# Designing a minibinder against a Pantoea LuxR-type protein

The target was an HTH luxR-type domain-containing protein from Pantoea.

Target sequence: MLNIFTMDSDRWITESLRLYFSGQMISCLTLTSPDDPIPTGRGRNVVISELHFASKNLEETLRSLLLMQLKTPGVELVILTDISDEAVLNYVARHLKKALILSKKCPLATLVSAVLTPENVAAVAVPHGNADVLTEREFTLLRWLAGPRRMTEIGHALHLSNKTISHYKNTISRKLGCKNHMDFYHRLTSYGF

Starting binder sequence: MALTEEQLKELKKRLEEYIKENPDTVTPQSLLNEIIPFAEEGDIAAFVSLLKVVFEAFNREQK

A model of the two together, with the target as the first chain:
């Protein structure tokens, strides 16, 4: 018995997955939020989730998914995301233990394998190599750096100098591979901030 | 990996022919079933694009 739950603000993603798995005679329910209780059934329960939603940024979503894993022991988590920044995905992988992380650009067959036979997909994890990882401080700064706040406002809230905040911004921008300030802002907006 | 333009055109043609041959029994699921093997060869974005075509064709038949 296999029960699938999909969570993504993109209705085309959730509807596509629902029709695909329902055509395979596999239960597939669309949930609106990672905060909703998972109506688990007998057998395996697999959640396919994005990392950001219309009403929830990346940080809030990660917190909700961690709570979901705690509240729903034995649930399997597959991340299907449009985020491709390795520094972010490596951070997520460190925090969402046992989750499989897949790109929305992956083959459909890869997603299907991740759900049906996850032991065969262990090697399809987030790319490694020399990619950086965001530190805890860098990750928690994302919501501050994404907003319209001036560095002095951020400095007052976090008790950090403008020089320190500028250094963090430069380091994060380099880890994300941003080319300029507009690219940096656009990138953070794409995470839901 | 996205489906090629040629692959997409061929699948659209196949769906249109299926609808013409099965006007009383077509559903979004039956249309998807016709193309599942081709959808499984592509990436997620290609699959979503195919589904949009399926719903567009189905809604046209709903009037």
């Amino acid at each position: 018995m296999l029960n699938i739950f999909t969570m993504d603000s993109d209705r085309w993603i959730t509807e596509s997955l629902r029709l695909y798995f329902s055509g395979q005679m596999i239960s597939c329910l669309t949930l609106t939020s990672p905060d909703d209780p998972i109506p688990t059934g007998r057998g395996r329960n697999v959640v396919i989730s994005e990392l950001h939603f219309a009403s929830k940024n990346l940080e809030e979503t990660l917190r909700s998914l961690l709570l979901m894993q705690l509240k729903t022991p034995g649930v399997e988590l597959v991340i299907l995301t449009d985020i491709s920044d390795e520094a972010v995905l490596n951070y997520v992988a460190r925090h969402l233990k046992k989750a499989l992380i897949l790109s929305k650009k992956c083959p459909l067959a890869t997603l299907v394998s991740a759900v049906l036979t996850p032991e065969n997909v262990a090697a399809v994890a987030v790319p490694h190599g020399n990619a950086d990882v965001l530190t805890e401080r860098e990750f928690t700064l994302l919501r501050w750096l994404a907003g319209p706040r001036r560095m002095t406002e951020i400095g007052h809230a976090l008790h950090l100098s403008n020089k320190t905040i500028s250094h963090y911004k430069n380091t994060i921008s380099r880890k994300l591979g941003c080319k300029n300030h507009m690219d940096f802002y656009h990138r953070l907006t794409s995470y839901g901030f | 990996m996205a489906l090629t333009e040629e692959q997409l055109k061929e699948l659209k043609k196949r769906l249109e022919e299926y609808i013409k041959e099965n006007p009383d029994t077509v559903t979004p699921q039956s249309l998807l079933n016709e193309i599942i093997p081709f959808a499984e060869e592509g990436d997620i974005a290609a699959f979503v694009s195919l589904l949009k075509v399926v719903f567009e064709a189905f809604n046209r038949e709903q009037k």

Every structure and every change in binding described here was predicted by computation, and none was measured.

## Trial 1: Phenylalanine 47 to tryptophan

Changing the binder's phenylalanine 47 to tryptophan was expected to hurt binding badly. In the starting design, Phe47 projected from helix 3 and rested against the target's Ser16, Tyr20 and Leu108. With tryptophan there, the binder could not be placed reliably on the target. Tryptophan is still aromatic, but its double ring may have been too large for the space among these residues. The starting design remained the current lead.

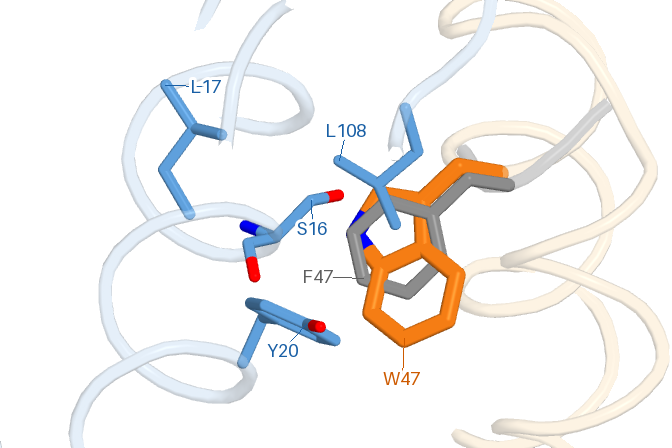
Phenylalanine 47 (gray) to tryptophan (orange), with the target's Ser16, Leu17, Tyr20 and Leu108 in blue. Dashes in these pictures mark polar contacts in a single prediction; some don't hold up in repeat predictions, and the text doesn't count them.

## Trial 2: Glutamate 40 to glutamine

With binder glutamate 40 changed to glutamine, predicted affinity fell. Glu40, in helix 2, had lain against the target's Tyr20 and formed a hydrogen bond with it. Glutamine has nearly the same shape and can also form hydrogen bonds, though it lacks the negative charge. No dependable model of the complex emerged, so it was unclear why such a conservative swap mattered. The mutation was dropped.

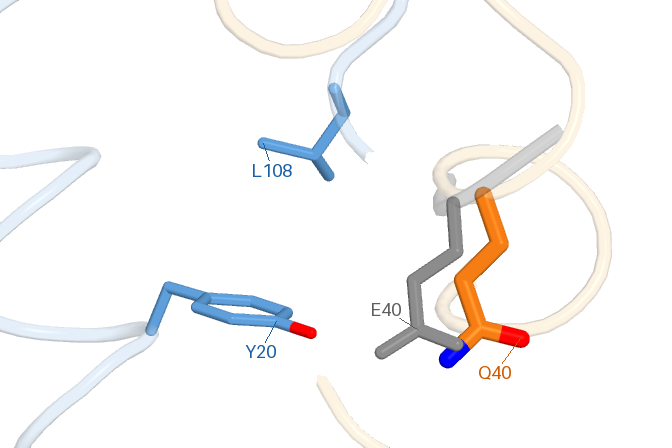
Glutamate 40 to glutamine, beside the target's Tyr20 and Leu108.

## Trial 3: Phenylalanine 47 to methionine

The binder with phenylalanine 47 changed to methionine underperformed the current lead in silico. The ring's contacts with target Ser16, Tyr20 and Leu108 gave way to an uncertain binding arrangement. Methionine is hydrophobic and of similar size, but it is flexible and has no flat face. That suggested the site needed a particular shape as well as a greasy side chain. Phe47 stayed.

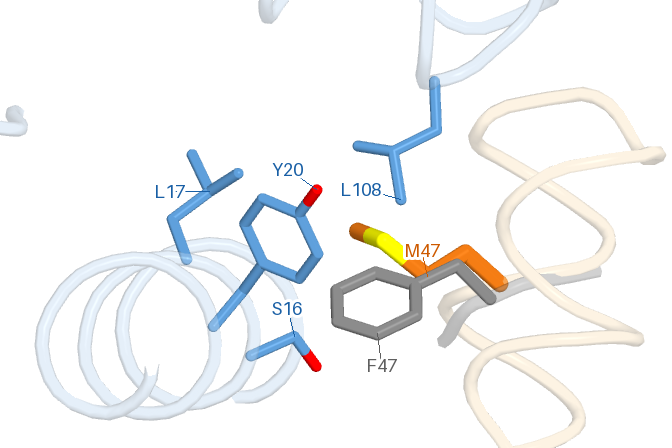
Phenylalanine 47 to methionine, among the target's Ser16, Leu17, Tyr20 and Leu108.

## Trial 4: Glycine 42 to leucine

Mutating binder glycine 42 to leucine was expected to enhance affinity. This residue sat in the loop between helices 2 and 3, where its backbone formed a hydrogen bond with the backbone of target Leu108. Leucine kept that bond and made no new contact of its own.

The gains came elsewhere in the binder. Gln29 now touched target Leu19, Ile44 reached target Leu80, and Glu40 formed a backbone hydrogen bond with target Ala109. Leucine allows fewer backbone conformations than glycine, so it may have steadied the loop and settled the neighboring helices against the target. This design became the current lead.

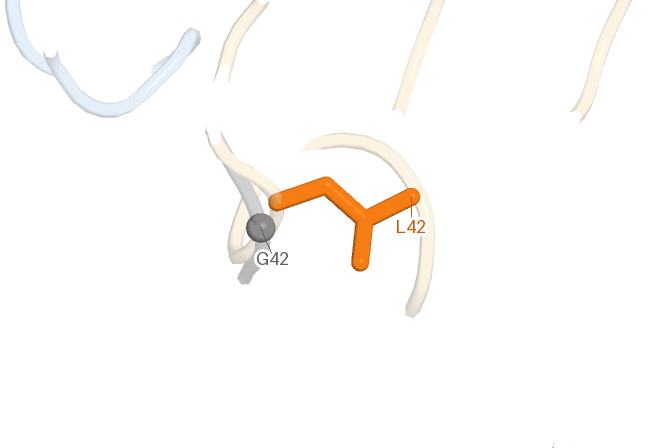
Glycine 42 to leucine, with no target residue near enough to be drawn.

## Trial 5: Glutamine 29 to phenylalanine, phenylalanine 47 to tyrosine, leucine 51 to tryptophan

Three binder mutations came together: glutamine 29 to phenylalanine, phenylalanine 47 to tyrosine and leucine 51 to tryptophan. Predicted affinity fell sharply. In the current lead, Gln29 of helix 2 touched target Leu19, while in helix 3 Phe47 met Ser16, Tyr20 and Leu108, and Leu51 met Ser16.

The variant had no trustworthy bound structure. Each replacement added bulk against the same target helix, so crowding was a plausible cause, although no single mutation could be blamed. None was kept.

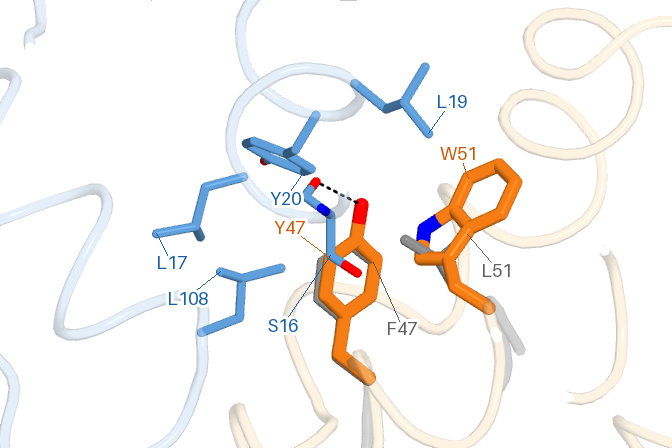
Phenylalanine 47 to tyrosine and leucine 51 to tryptophan, with the target's Ser16, Leu17, Leu19, Tyr20 and Leu108.

## Trial 6: Glutamate 40 to leucine

Replacing binder glutamate 40 with leucine was predicted to be harmless, with no clear gain either. Leucine gave up the hydrogen bond to target Tyr20 but still lay against that residue, and it added side-chain contact with Leu108 and Ala109. The backbone bond to Ala109 survived, and binder Leu51 picked up contact with target Leu19. The extra hydrophobic packing may have roughly paid for the lost polar bond. The current lead kept Glu40.

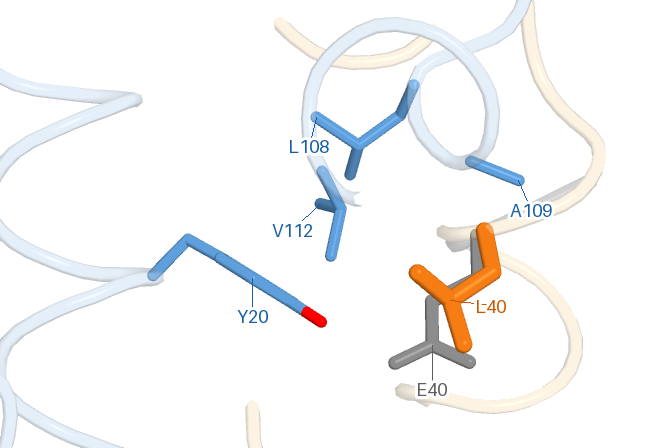
Glutamate 40 to leucine, near the target's Tyr20, Leu108, Ala109 and Val112.

## Trial 7: Glutamine 29 to glutamate

Binder glutamine 29 to glutamate was expected to reduce affinity. Both side chains rested on target Leu19, so the contacts did not explain the difference. One possibility was that a charge next to a hydrophobic residue carried a cost when it had no partner to pair with. Gln29 was retained.

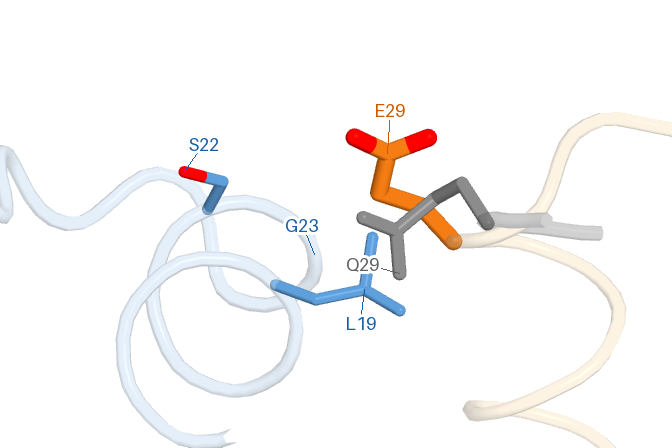
Glutamine 29 to glutamate, alongside the target's Leu19, Ser22 and Gly23.

## Trial 8: Alanine 45 to glutamine, phenylalanine 47 to threonine, phenylalanine 55 to isoleucine

Changing alanine 45 to glutamine, phenylalanine 47 to threonine and phenylalanine 55 to isoleucine, all in the binder's helix 3, was predicted to be very harmful. Ala45 had made a backbone hydrogen bond with target Lys104. Phe47 had covered Ser16, Tyr20 and Leu108, and Phe55 had rested on Trp12 and Leu19.

No convincing complex was found for the variant. Trading both rings for smaller side chains probably removed much of the packing surface, and threonine and isoleucine, which branch close to the backbone, also favor helices less. The individual effects could not be separated, and the set was discarded.

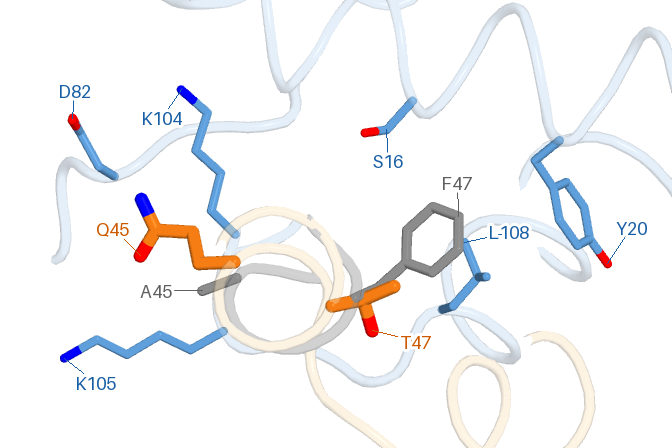
Alanine 45 to glutamine and phenylalanine 47 to threonine, with the target's Ser16, Tyr20, Asp82, Lys104, Lys105 and Leu108.

## Trial 9: Phenylalanine 47 to leucine

Predicted affinity fell when binder phenylalanine 47 became leucine. Where the ring had spanned target Ser16, Tyr20 and Leu108, leucine only grazed Leu108. The shorter side chain apparently could not fill the space. Together with the tryptophan and methionine results, this pointed to a site closely matched to a single flat ring. The current lead was unchanged.

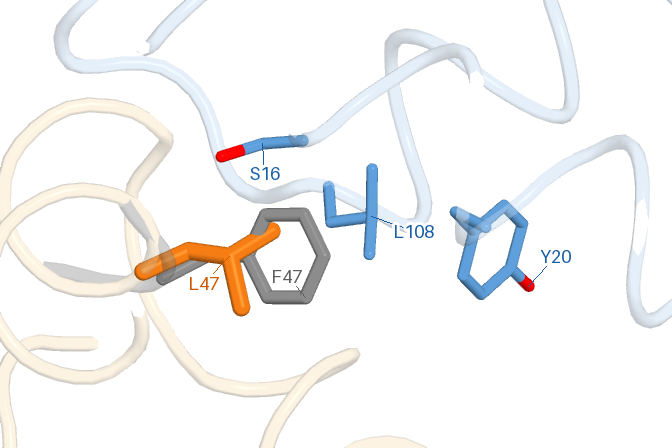
Phenylalanine 47 to leucine, facing the target's Ser16, Tyr20 and Leu108.

## Trial 10: Isoleucine 36 to glutamine

With isoleucine 36 changed to glutamine, the binder performed about as well as the current lead in silico. Ile36, in helix 2, had only brushed target Gln24, and glutamine made similarly faint contact with Tyr20 and Gln24. So little was at stake here that a hydrophobic and a polar side chain seemed to serve equally. The mutation was not carried forward.

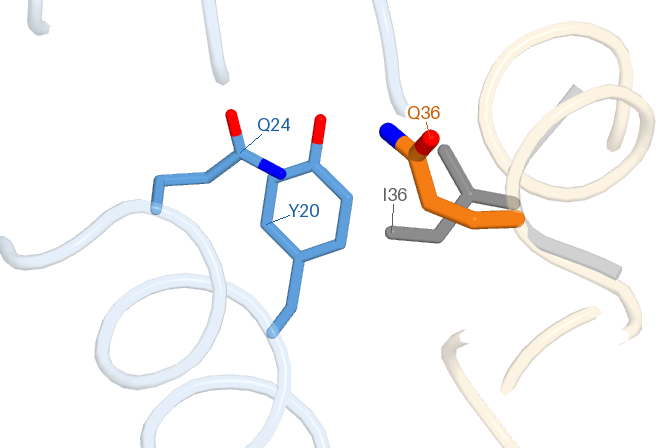
Isoleucine 36 to glutamine, near the target's Tyr20 and Gln24.

## Trial 11: Leucine 51 to threonine

Binder leucine 51 to threonine was expected to help a great deal. Leu51, in helix 3, had simply pressed against target Ser16. Threonine kept that contact, formed a hydrogen bond with the serine and also reached Trp12. Elsewhere, binder Glu40 lost its backbone bond to target Ala109, and binder Asp43 lost contact with target Lys105.

A serine covered by leucine gets no hydrogen-bonding partner from it. Threonine offers a hydroxyl for that purpose and a methyl group for packing, and its smaller size may have let the helices sit closer. These gains appeared to outweigh the losses, and the design became the current lead.

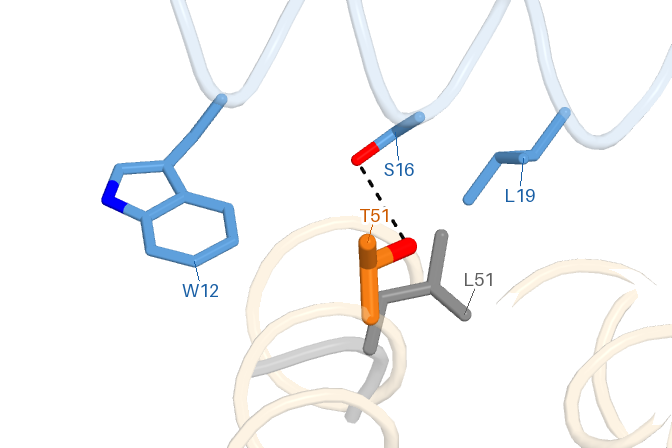
Leucine 51 to threonine, with the target's Trp12, Ser16 and Leu19.

## Trial 12: Asparagine 33 to methionine

Mutating binder asparagine 33 to methionine was predicted to be harmful. Asn33, in helix 2, had hardly reached target Gly23, whereas methionine packed against it. However, binder Gln29, one helical turn away, lost the hydrogen bond it made to the backbone of target Leu19 in the current lead. The longer side chain may have nudged helix 2, exchanging a useful bond for a modest contact. Asn33 stayed.

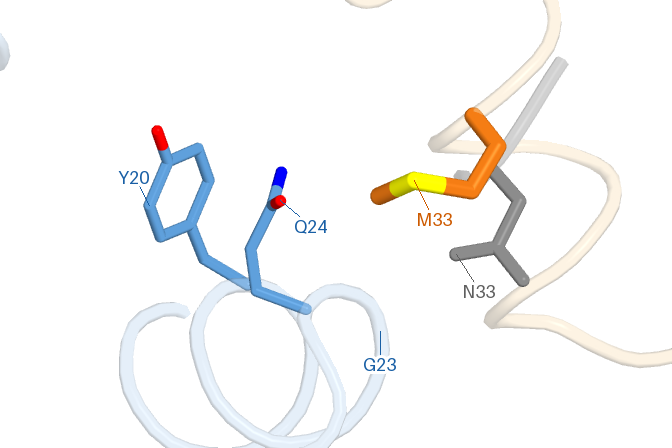
Asparagine 33 to methionine, beside the target's Tyr20, Gly23 and Gln24.

## Trial 13: Glutamate 40 to leucine, alongside Thr51

Binder glutamate 40 to leucine was tried again, now with Thr51 present, and it underperformed in silico. As in trial 6, leucine lost the hydrogen bond to target Tyr20 and packed against Tyr20, Leu108 and Ala109. It also restored the backbone bond to Ala109, and binder Asp43 regained contact with target Lys105.

This time, though, binder Thr51 lost its contact with target Trp12. Leu40 may have drawn the binder toward the Ala109 side, at the expense of the fit around Thr51. A mutation predicted to be harmless in one background was thus expected to hurt in another, and it was rejected.

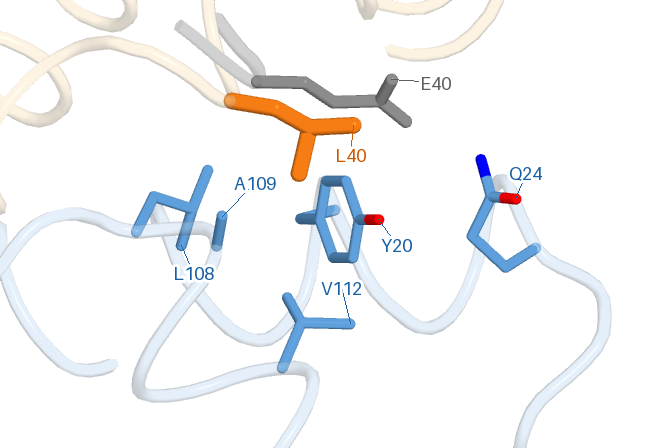
Glutamate 40 to leucine, with the target's Tyr20, Gln24, Leu108, Ala109 and Val112.

## Trial 14: Glutamate 40 to asparagine, lysine 52 to glutamine, phenylalanine 55 to tyrosine

The binder's glutamate 40 became asparagine, lysine 52 became glutamine and phenylalanine 55 became tyrosine, and predicted affinity rose. Asn40 preserved both the packing and the hydrogen bond with target Tyr20, showing that this bond did not require a charge. In helix 3, Gln52 rested on target Trp12 as lysine had.

Tyr55 kept the ring's contacts with Trp12 and Leu19 and added packing and a hydrogen bond with target Glu15. A tyrosine hydroxyl suits a site where a hydrophobic patch borders an acidic residue. This was the most visible change, but no variant isolated it, so the credit belonged to the set. All three mutations entered the current lead.

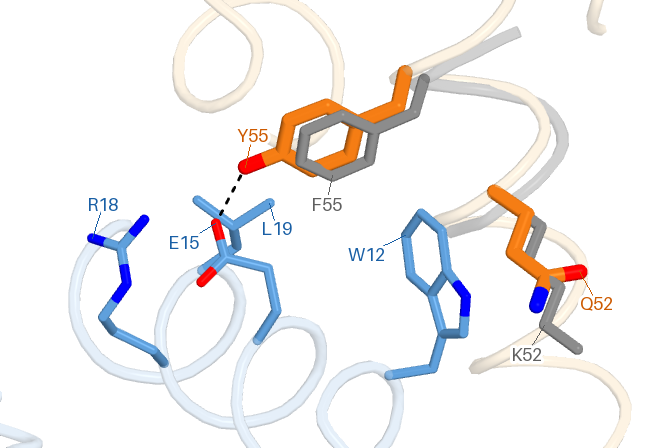
Phenylalanine 55 to tyrosine and lysine 52 to glutamine, with the target's Trp12, Glu15, Arg18 and Leu19.

## Trial 15: Glutamine 29 to glutamate, asparagine 40 to leucine, phenylalanine 58 to tyrosine

Together, the binder mutations glutamine 29 to glutamate, asparagine 40 to leucine and phenylalanine 58 to tyrosine left predicted affinity about level. Glu29 gave up the hydrogen bond to the backbone of target Leu19 but still packed on Leu19 and Ser22. It gained contact with Gly23, a hydrogen bond to Ser22 and a salt bridge with Arg18, a partner it had lacked in trial 7.

Leu40 again traded the Tyr20 hydrogen bond for packing on Leu108 and Ala109 and a backbone bond to Ala109. Position 58, in helix 3, had no lasting target contact with either ring. Elsewhere, binder Leu32 reached target Tyr20 and binder Asn33 formed hydrogen bonds with Gln24 and the Gly23 backbone, while binder Ile44 lost touch with Leu111. Gains and losses seemed to cancel, and the mutations were not adopted.

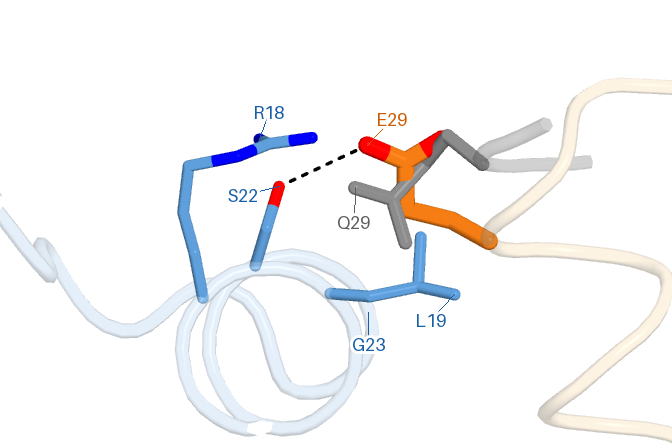
Glutamine 29 to glutamate, with the target's Arg18, Leu19, Ser22 and Gly23.

## The final design

The best design came from trial 14. It carried glycine 42 to leucine, leucine 51 to threonine, glutamate 40 to asparagine, lysine 52 to glutamine and phenylalanine 55 to tyrosine. It far outperformed the starting design in silico, and its interface was modelled with confidence.

Final binder sequence: MALTEEQLKELKKRLEEYIKENPDTVTPQSLLNEIIPFANELDIAAFVSLTQVVYEAFNREQK

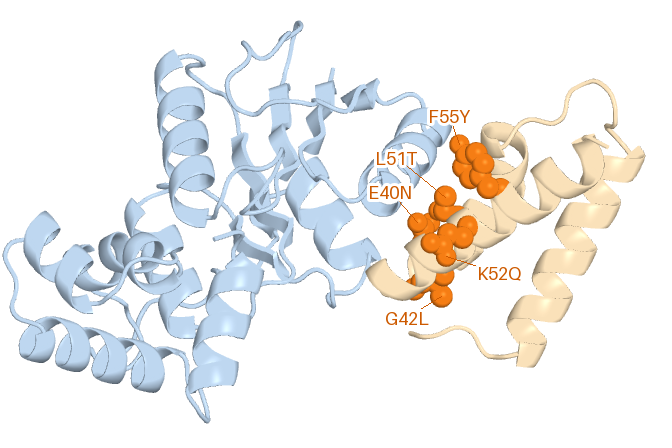
The final complex, with the target in pale blue, the binder in pale orange and the side chains that differ from the start as orange spheres.

## What this target wants from a binder

The predictions favored a binder that covered the target's helical face from Trp12 to Ser22 and the neighboring patch around Leu108. At the center, they favored phenylalanine at binder position 47, against Ser16, Tyr20 and Leu108. Hydrophobic side chains surrounded it: Ile44 on target Leu80, Leu108 and Leu111, Val48 on Trp12 and Ile13, Leu32 on Leu19, and Ile36 on Tyr20. Backbone hydrogen bonds tied binder residues 42 and 44 to target Leu108 and Cys106, and leucine was preferred to glycine at 42.

The predictions also favored side chains that both packed and formed hydrogen bonds. The clearest case was the small Thr51 opposite target Ser16. Gln29 did the same at Leu19, and glutamate or asparagine at 40 did so at Tyr20. Tyr55, bonded to Glu15, and Gln52, resting on Trp12, were supported only as part of a group with Asn40.

The main thing to avoid was replacing Phe47, since every design without it was predicted to bind less well. The predictions also argued against adding several bulky rings at once, and against methionine at 33, glutamine at 40 or an unpaired glutamate at 29. Leucine at 40 never brought a predicted gain despite its extra packing, so a new contact had to be weighed against what it disturbed elsewhere.